# Editing a helical minibinder against a type VI secretion protein

The target, a type VI secretion protein or a domain of one: MVDKDILKKRLEAANFISNNGRVLRTINVLRYKYSELKSVESVVAMDGVEKWEFLDCVNYLTEERYIRLRDIATKNEVLELSQDVNYRNLEAKLTSKGIKLLARGIIDDMVEV

The starting binder, 76 residues long: NEEEEEEEESRAVLSFISALQKILEERIRMVAERGSASEADKAFIREKREDLERLISKFAKARGVTLEEALEMLAQ

Predicted starting complex, target first:
């Protein structure tokens, strides 16, 4: 029998891949507009995505430049999630790279399109 | 508290769905003004209607309400 810790990590990795796609596709629903991260979080939460899972996905998708983040009030771009940034103040929009990924013009094994 | 958080989550989802409804309605209005729909317009409208139906249904299920109740909440 596989160790429980190893199995848990495998499930979390599979969830990460699926959740990345889920978050990206949700942002794609309003493709040409910025979507508030809190709204995107609430939508994917209906599929069972936990807050920490959502923030992991946002961090990955931002780092890979599939999405662009900005402050809702100031419209200043935010390049990364940090402890000093309240994600409730942020909105996200697809980049051209994110659109290419969804159209399968590029492949990322960590994102299930 | 939990009740307040649940209401906030519902409001956030309904706001997202409302935004989707607005972009769909805007495209339909533009097509009507122009008097014709391109293949791209038809595909966009079909896709967004499907997205809208899916999200409303998912919201109703998540809240344990009927589809009619969910539509009433969206209309407010």
């Amino acid at each position: 029998m596989v160790d429980k810790d190893i199995l848990k990590k495998r499930l979390e990795a599979a969830n990460f891949i699926s959740n990345n796609g889920r978050v990206l596709r949700t942002i794609n629903v309003l493709r040409y507009k910025y979507s508030e991260l809190k709204s995107v979080e609430s939508v994917v939460a209906m599929d069972g995505v936990e807050k920490w899972e959502f923030l992991d996905c946002v961090n990955y998708l931002t780092e890979e430049r599939y999405i662009r983040l900005r402050d809702i009030a100031t419209k200043n771009e935010v390049l990364e999630l940090s402890q000093d940034v309240n994600y409730r103040n942020l909105e996200a929009k697809l980049t051209s790279k994110g659109i290419k990924l969804l159209a399968r013009g590029i492949i990322d094994d960590m994102v299930e399109v | 508290n939990e009740e307040e958080e649940e209401e906030e989550e519902s409001r956030a989802v309904l706001s997202f769905i409302s935004a989707l409804q607005k972009i769909l309605e805007e495209r339909i209005r533009m097509v009507a003004e122009r008097g014709s729909a391109s293949e791209a317009d038809k595909a966009f409208i079909r896709e967004k209607r499907e997205d809208l139906e899916r999200l409303i249904s998912k919201f109703a299920k998540a809240r344990g309400v009927t589809l009619e109740e969910a539509l009433e909440m969206l209309a407010q």

## The site

The site was largely helical, with a hydrophobic stretch formed by target T26, V29, L30, V43 and M46. Binder helix 1 laid V13, F16, A19, L20 and I23 along it, while binder E8 and E9 formed salt bridges with target R88 and K38. From helix 2, binder K48 hydrogen-bonded to the backbone of target V29, and binder K58 paired with target D47.

All structures and binding effects here were computed, not measured. Each variant was made from, and compared with, the best design so far, called the parent sequence. Edited positions always belong to the binder.

## Contacts along helices 1 and 2

The first variant combined E to L at position 9, A to L at 19, L to M at 20 and D to R at 51. In the prediction, it looked like a long step backward. The original residues had met target K38, S42, V29 and L30, but the variant could not be placed reliably on the target, so no single edit could be blamed.

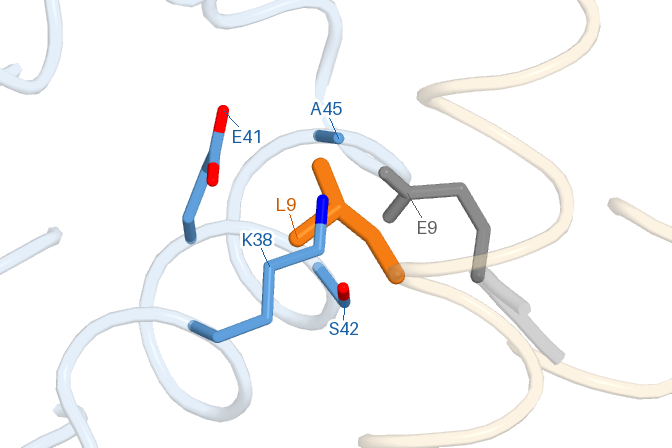
E to L at position 9 near target K38, E41, S42 and A45, with the variant laid onto the earlier pose (old side chain gray, new orange, target residues blue). These views use one predicted model apiece and draw its polar contacts as dashes; the text counts only contacts that most of the models share.

The next edit was L to S at position 20. Benchmarked against the parent sequence, it ranked far lower for predicted binding. Leucine had packed against target V29 and L30, which the small, polar serine only grazed. The salt bridges of binder E8 and E9 also disappeared, suggesting that losing this hydrophobic support disturbed the whole helix's fit.

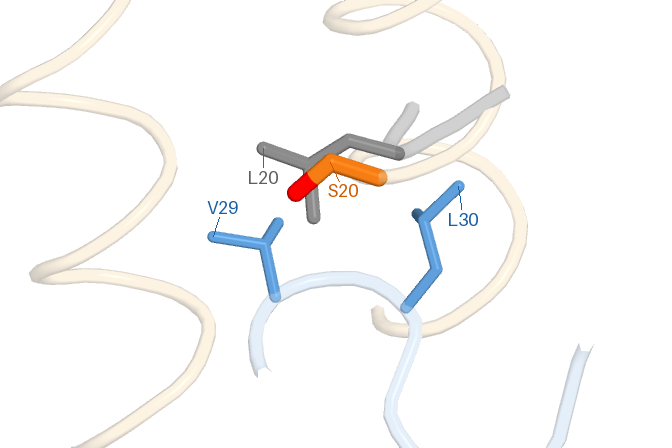
L to S at position 20, beside target V29 and L30.

With K to V at position 58, predicted affinity fell. Lysine had rested its hydrocarbon stem on target M46 and offered its charge to target D47. Valine kept only the M46 contact, and the E8 and E9 salt bridges again vanished. Both reach and charge probably mattered here.

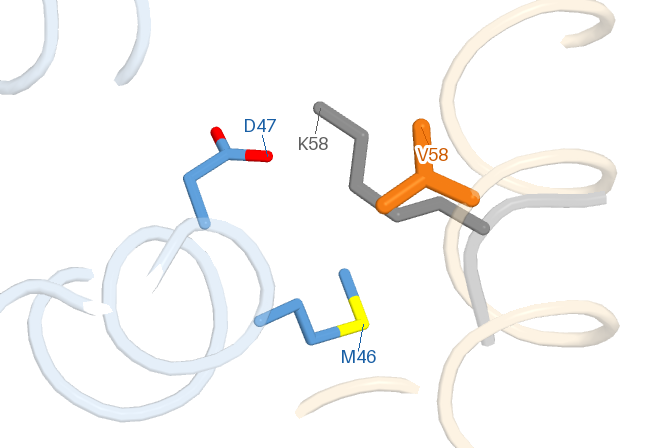
K to V at position 58, beside target M46 and D47.

After K to N at position 48, modelled engagement with the target faded sharply. Lysine's hydrogen bond to the backbone of target V29 was lost, as were the polar contacts of binder E9. Asparagine can donate hydrogen bonds too, but was probably too short to deliver this one.

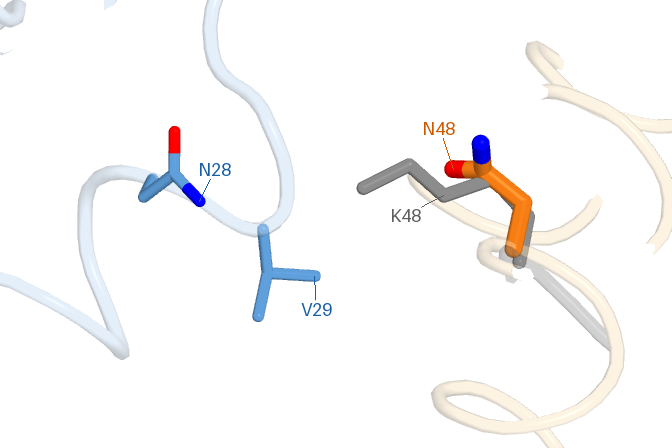
K to N at position 48, beside target N28 and V29.

## Helix 1 near target S39, S42 and M46

For E to F at position 9, the computed binding call was an improvement, and this variant became the parent sequence. Glutamate had formed a salt bridge with target K38 and a hydrogen bond with target S42. Phenylalanine instead lay against S42 and M46, while binder V13 lost contact with target V43. Exposed salt bridges compete with water, so covering methionine with an aromatic ring plausibly offered more.

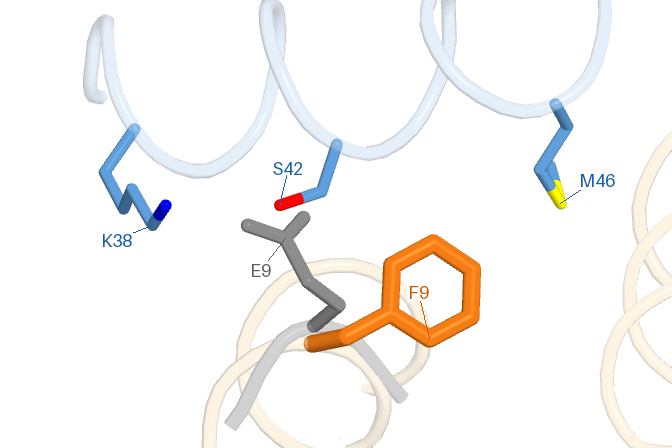
E to F at position 9, with target K38, S42 and M46.

The binder bearing A to G at position 12, L to I at 20, I to Q at 28 and L to N at 71 was predicted to stick better than the parent sequence, and replaced it. Glycine gave up alanine's contact with target K38 but kept the backbone hydrogen bond to target S39. Isoleucine covered target V29 and L30 as leucine had. Positions 28 and 71 became polar and remained without lasting target contact. The contacts did not explain the gain, and no edit could be credited alone.

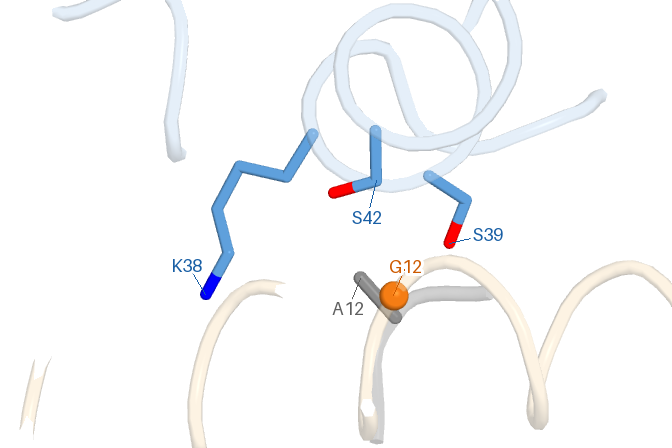
A to G at position 12, with target K38, S39 and S42.

## The face toward target V29, L30 and M46

Next came I to F at position 20, K to Y at 48, R to K at 54 and K to A at 58. This variant looked like a major setback in the prediction, and no reliable binding arrangement emerged. It removed both lysines whose replacement had already been unfavorable, and put a bulky ring where isoleucine had met target V29 and L30. Any of these could have contributed.

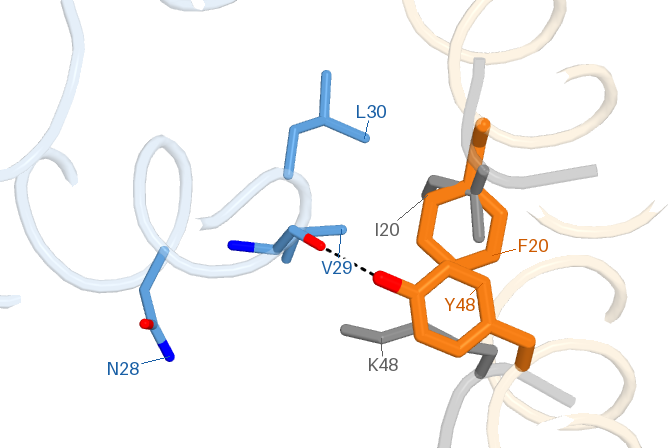
I to F at position 20 and K to Y at 48, with target N28, V29 and L30.

Another variant carried S to V at position 15, D to F at 51, K to Q at 58 and A to E at 62. It ranked far below the parent sequence for predicted binding. Position 15 still only brushed target S39, but position 51 moved from target V29 to V43, and positions 9, 13 and 62 all left target M46. Glutamine kept its M46 contact, while binder R54 took over the salt bridge to target D47. The binder appeared to have shifted, and its new contacts evidently did not compensate.

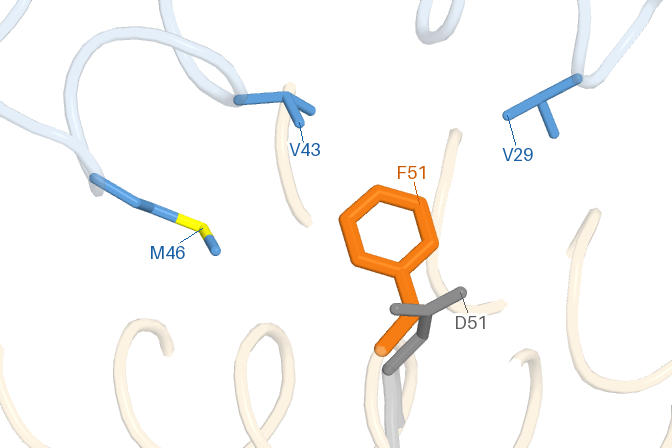
D to F at position 51, with target V29, V43 and M46 and the old binder laid onto the new pose.

With A to N at position 19, I to L at 23, A to R at 32 and R to K at 34, predicted affinity stayed about where it was. Position 19 still met target L30, position 23 still met target L30 and K33, and the other two made no lasting target contact. The interface seemed to accommodate these edits, but the parent sequence was kept.

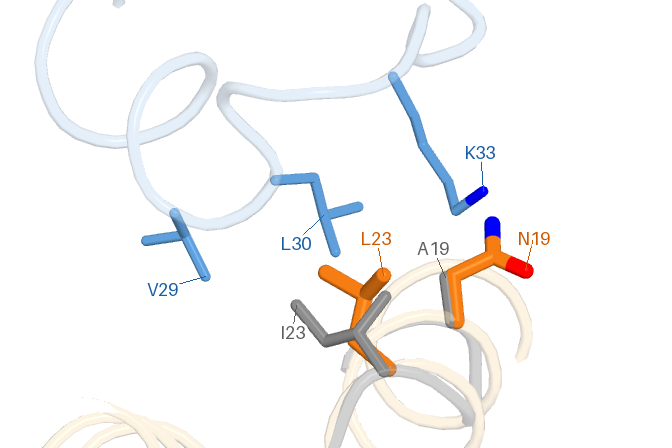
I to L at position 23 and A to N at 19, with target V29, L30 and K33.

After F to Y at position 16, I to L at 20, R to Y at 54 and K to F at 58, modelled engagement dropped steeply. Tyrosine kept most of phenylalanine's packing and hydrogen-bonded to the backbone of target T26, but lost target S39. Leucine preserved the contacts at 20, and position 54 lost its faint touch on target V29. F58 lay against target M46 and D47 without a salt bridge. That missing charge and the cost of burying a hydroxyl at 16 were both plausible causes.

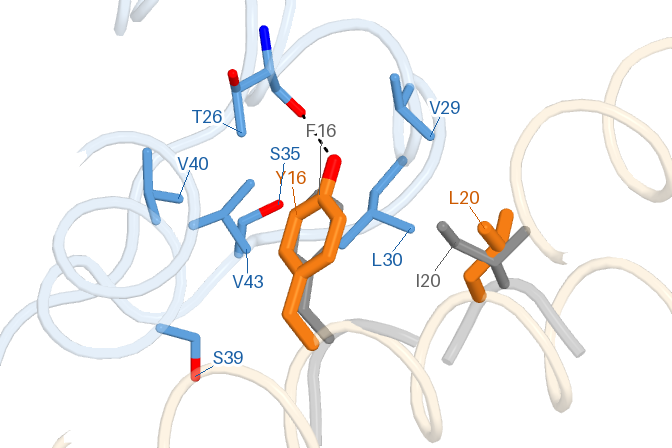
F to Y at position 16 and I to L at 20, with target T26, V29, L30, S39 and V43.

## The length of helix 1 and its neighbors

For S to H at position 15, the computed binding call was essentially unchanged, and the parent sequence stayed. Serine had just grazed target S39, whereas histidine packed against target E36 and hydrogen-bonded to it. This new bond may have been worth little more than the bonds to water it replaced.

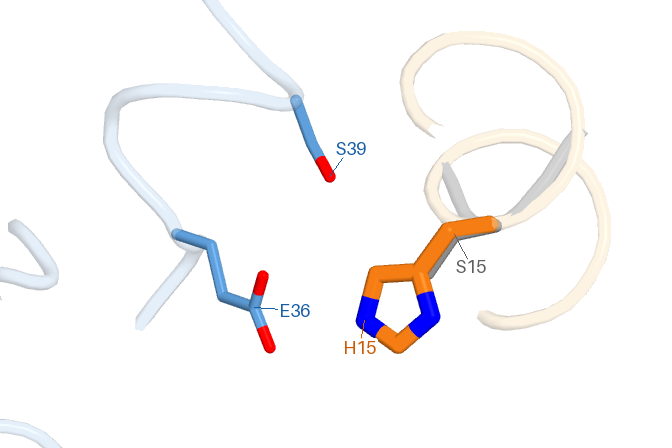
S to H at position 15, with target E36 and S39.

The binder bearing I to V at position 20 was predicted to stick about as well as the parent sequence, which was retained. Valine, though smaller, still packed against target V29 and L30. Set beside the serine result, this suggested that a branched hydrophobic side chain mattered more than its exact length.

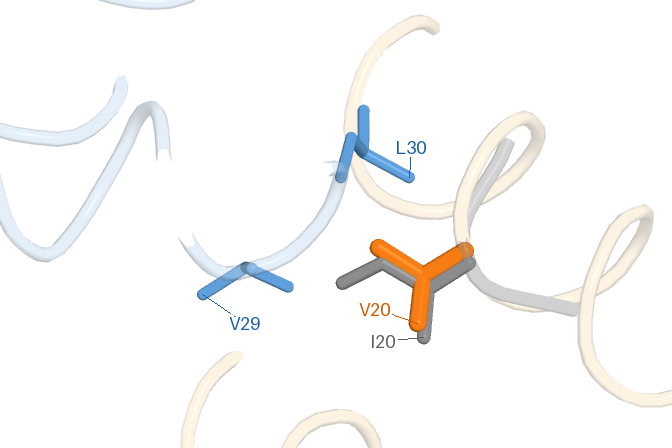
I to V at position 20, beside target V29 and L30.

A further variant joined E to K at position 8, F to D at 9, K to M at 48 and F to W at 59. Its predicted binding looked much poorer. The salt bridge to target R88, the ring on target S42 and M46, and the hydrogen bond to target V29 were all lost. Tryptophan packed more fully on M46, and binder V13 and L55 reached target V43, but this apparently could not offset the combined losses.

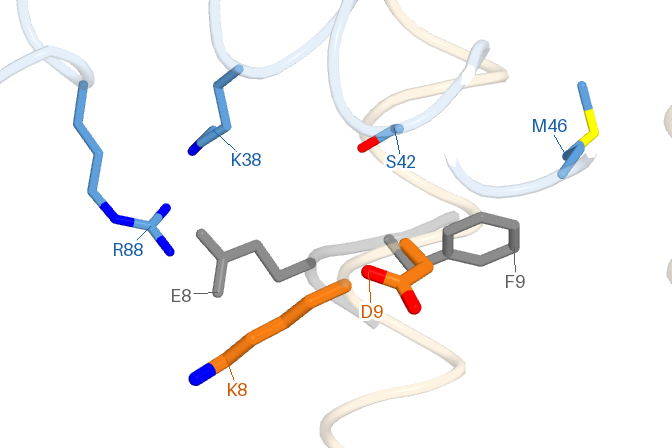
E to K at position 8 and F to D at 9, with target K38, S42, M46 and R88.

The edit I to L at position 23 was then made alone. It ranked about level with the parent sequence for predicted binding and was not carried forward. Both isomers packed against target L30 and K33, so the branching pattern seemed unimportant.

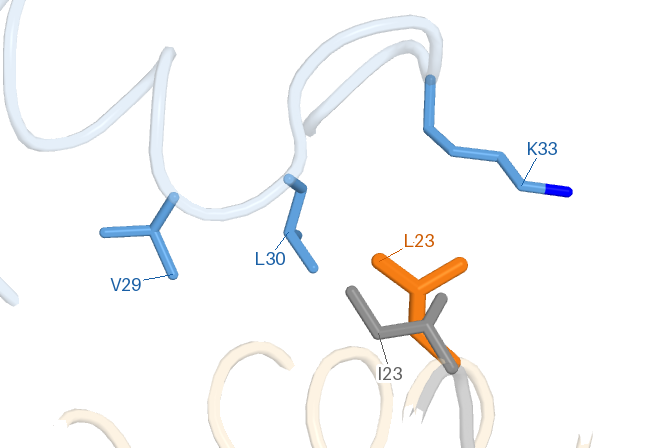
I to L at position 23, with target V29, L30 and K33.

With I to A at position 23, predicted affinity also held about steady, and the parent sequence remained. Alanine lost target K33 and scarcely reached target L30, and binder F16 and A19 lost L30 too. Binder I20 still covered that residue, which may explain why the thinner packing cost so little.

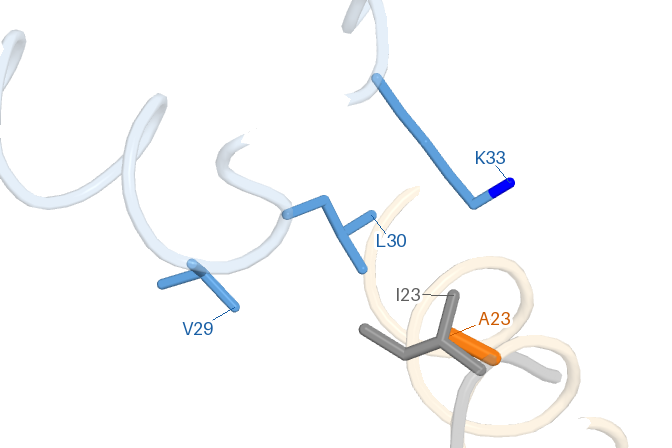
I to A at position 23, with target V29, L30 and K33.

After S to T at position 15, F to V at 16, R to D at 54 and A to S at 62, modelled engagement weakened greatly. Valine kept target S39 and V43 but not T26, V29 or L30, and binder I20 and I23 also came off L30. Position 15 stayed marginal, 54 lost its slight contact, and 62 loosened from target M46. Losing the central ring was the likeliest cause, although that edit was never tested alone.

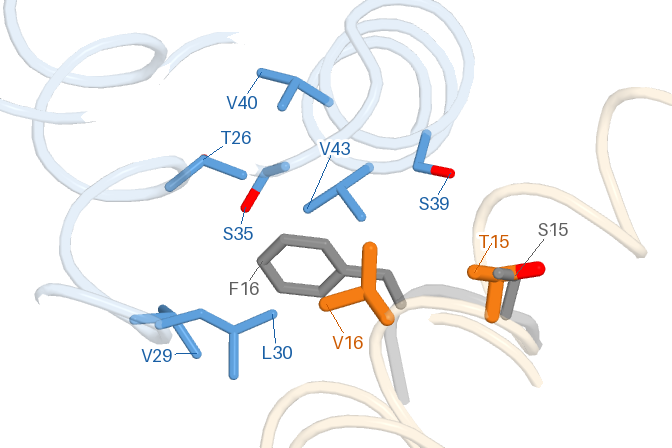
F to V at position 16 and S to T at 15, with target T26, V29, L30, S39 and V43.

## The complex

The best design carried E to F at position 9, A to G at 12, L to I at 20, I to Q at 28 and L to N at 71. It was predicted to bind better than the starting binder, with a confidently modelled interface.

Its sequence: NEEEEEEEFSRGVLSFISAIQKILEERQRMVAERGSASEADKAFIREKREDLERLISKFAKARGVTLEEANEMLAQ

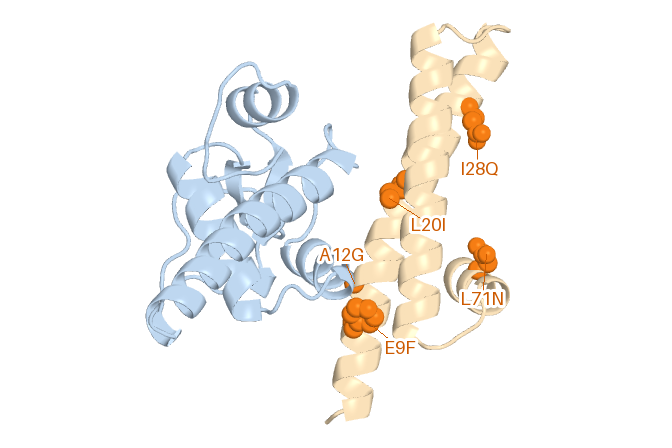
The whole final complex, with the target pale blue, the binder pale orange and side chains that differ from the start as orange spheres.

## What this target wants from a binder

The predictions favored a hydrophobic stripe on binder helix 1: phenylalanine at 9 and valine at 13 over target S42 and M46, phenylalanine at 16 spanning target T26, V29, L30 and V43, and leucine, isoleucine or valine at 20 against target V29 and L30. On helix 2, they favored lysine at 48 to reach the backbone of target V29, and lysine at 58 to cover target M46 and pair with D47.

The evidence for keeping F16, along with E8 opposite target R88 and A62 against target M46, came only from combined edits, and V13 was never varied. Binder positions 15 and 23 tolerated substitution without a predicted gain. The clearest things to avoid, by these predictions, were a small polar residue at 20 and short, uncharged replacements for the lysines at 48 and 58.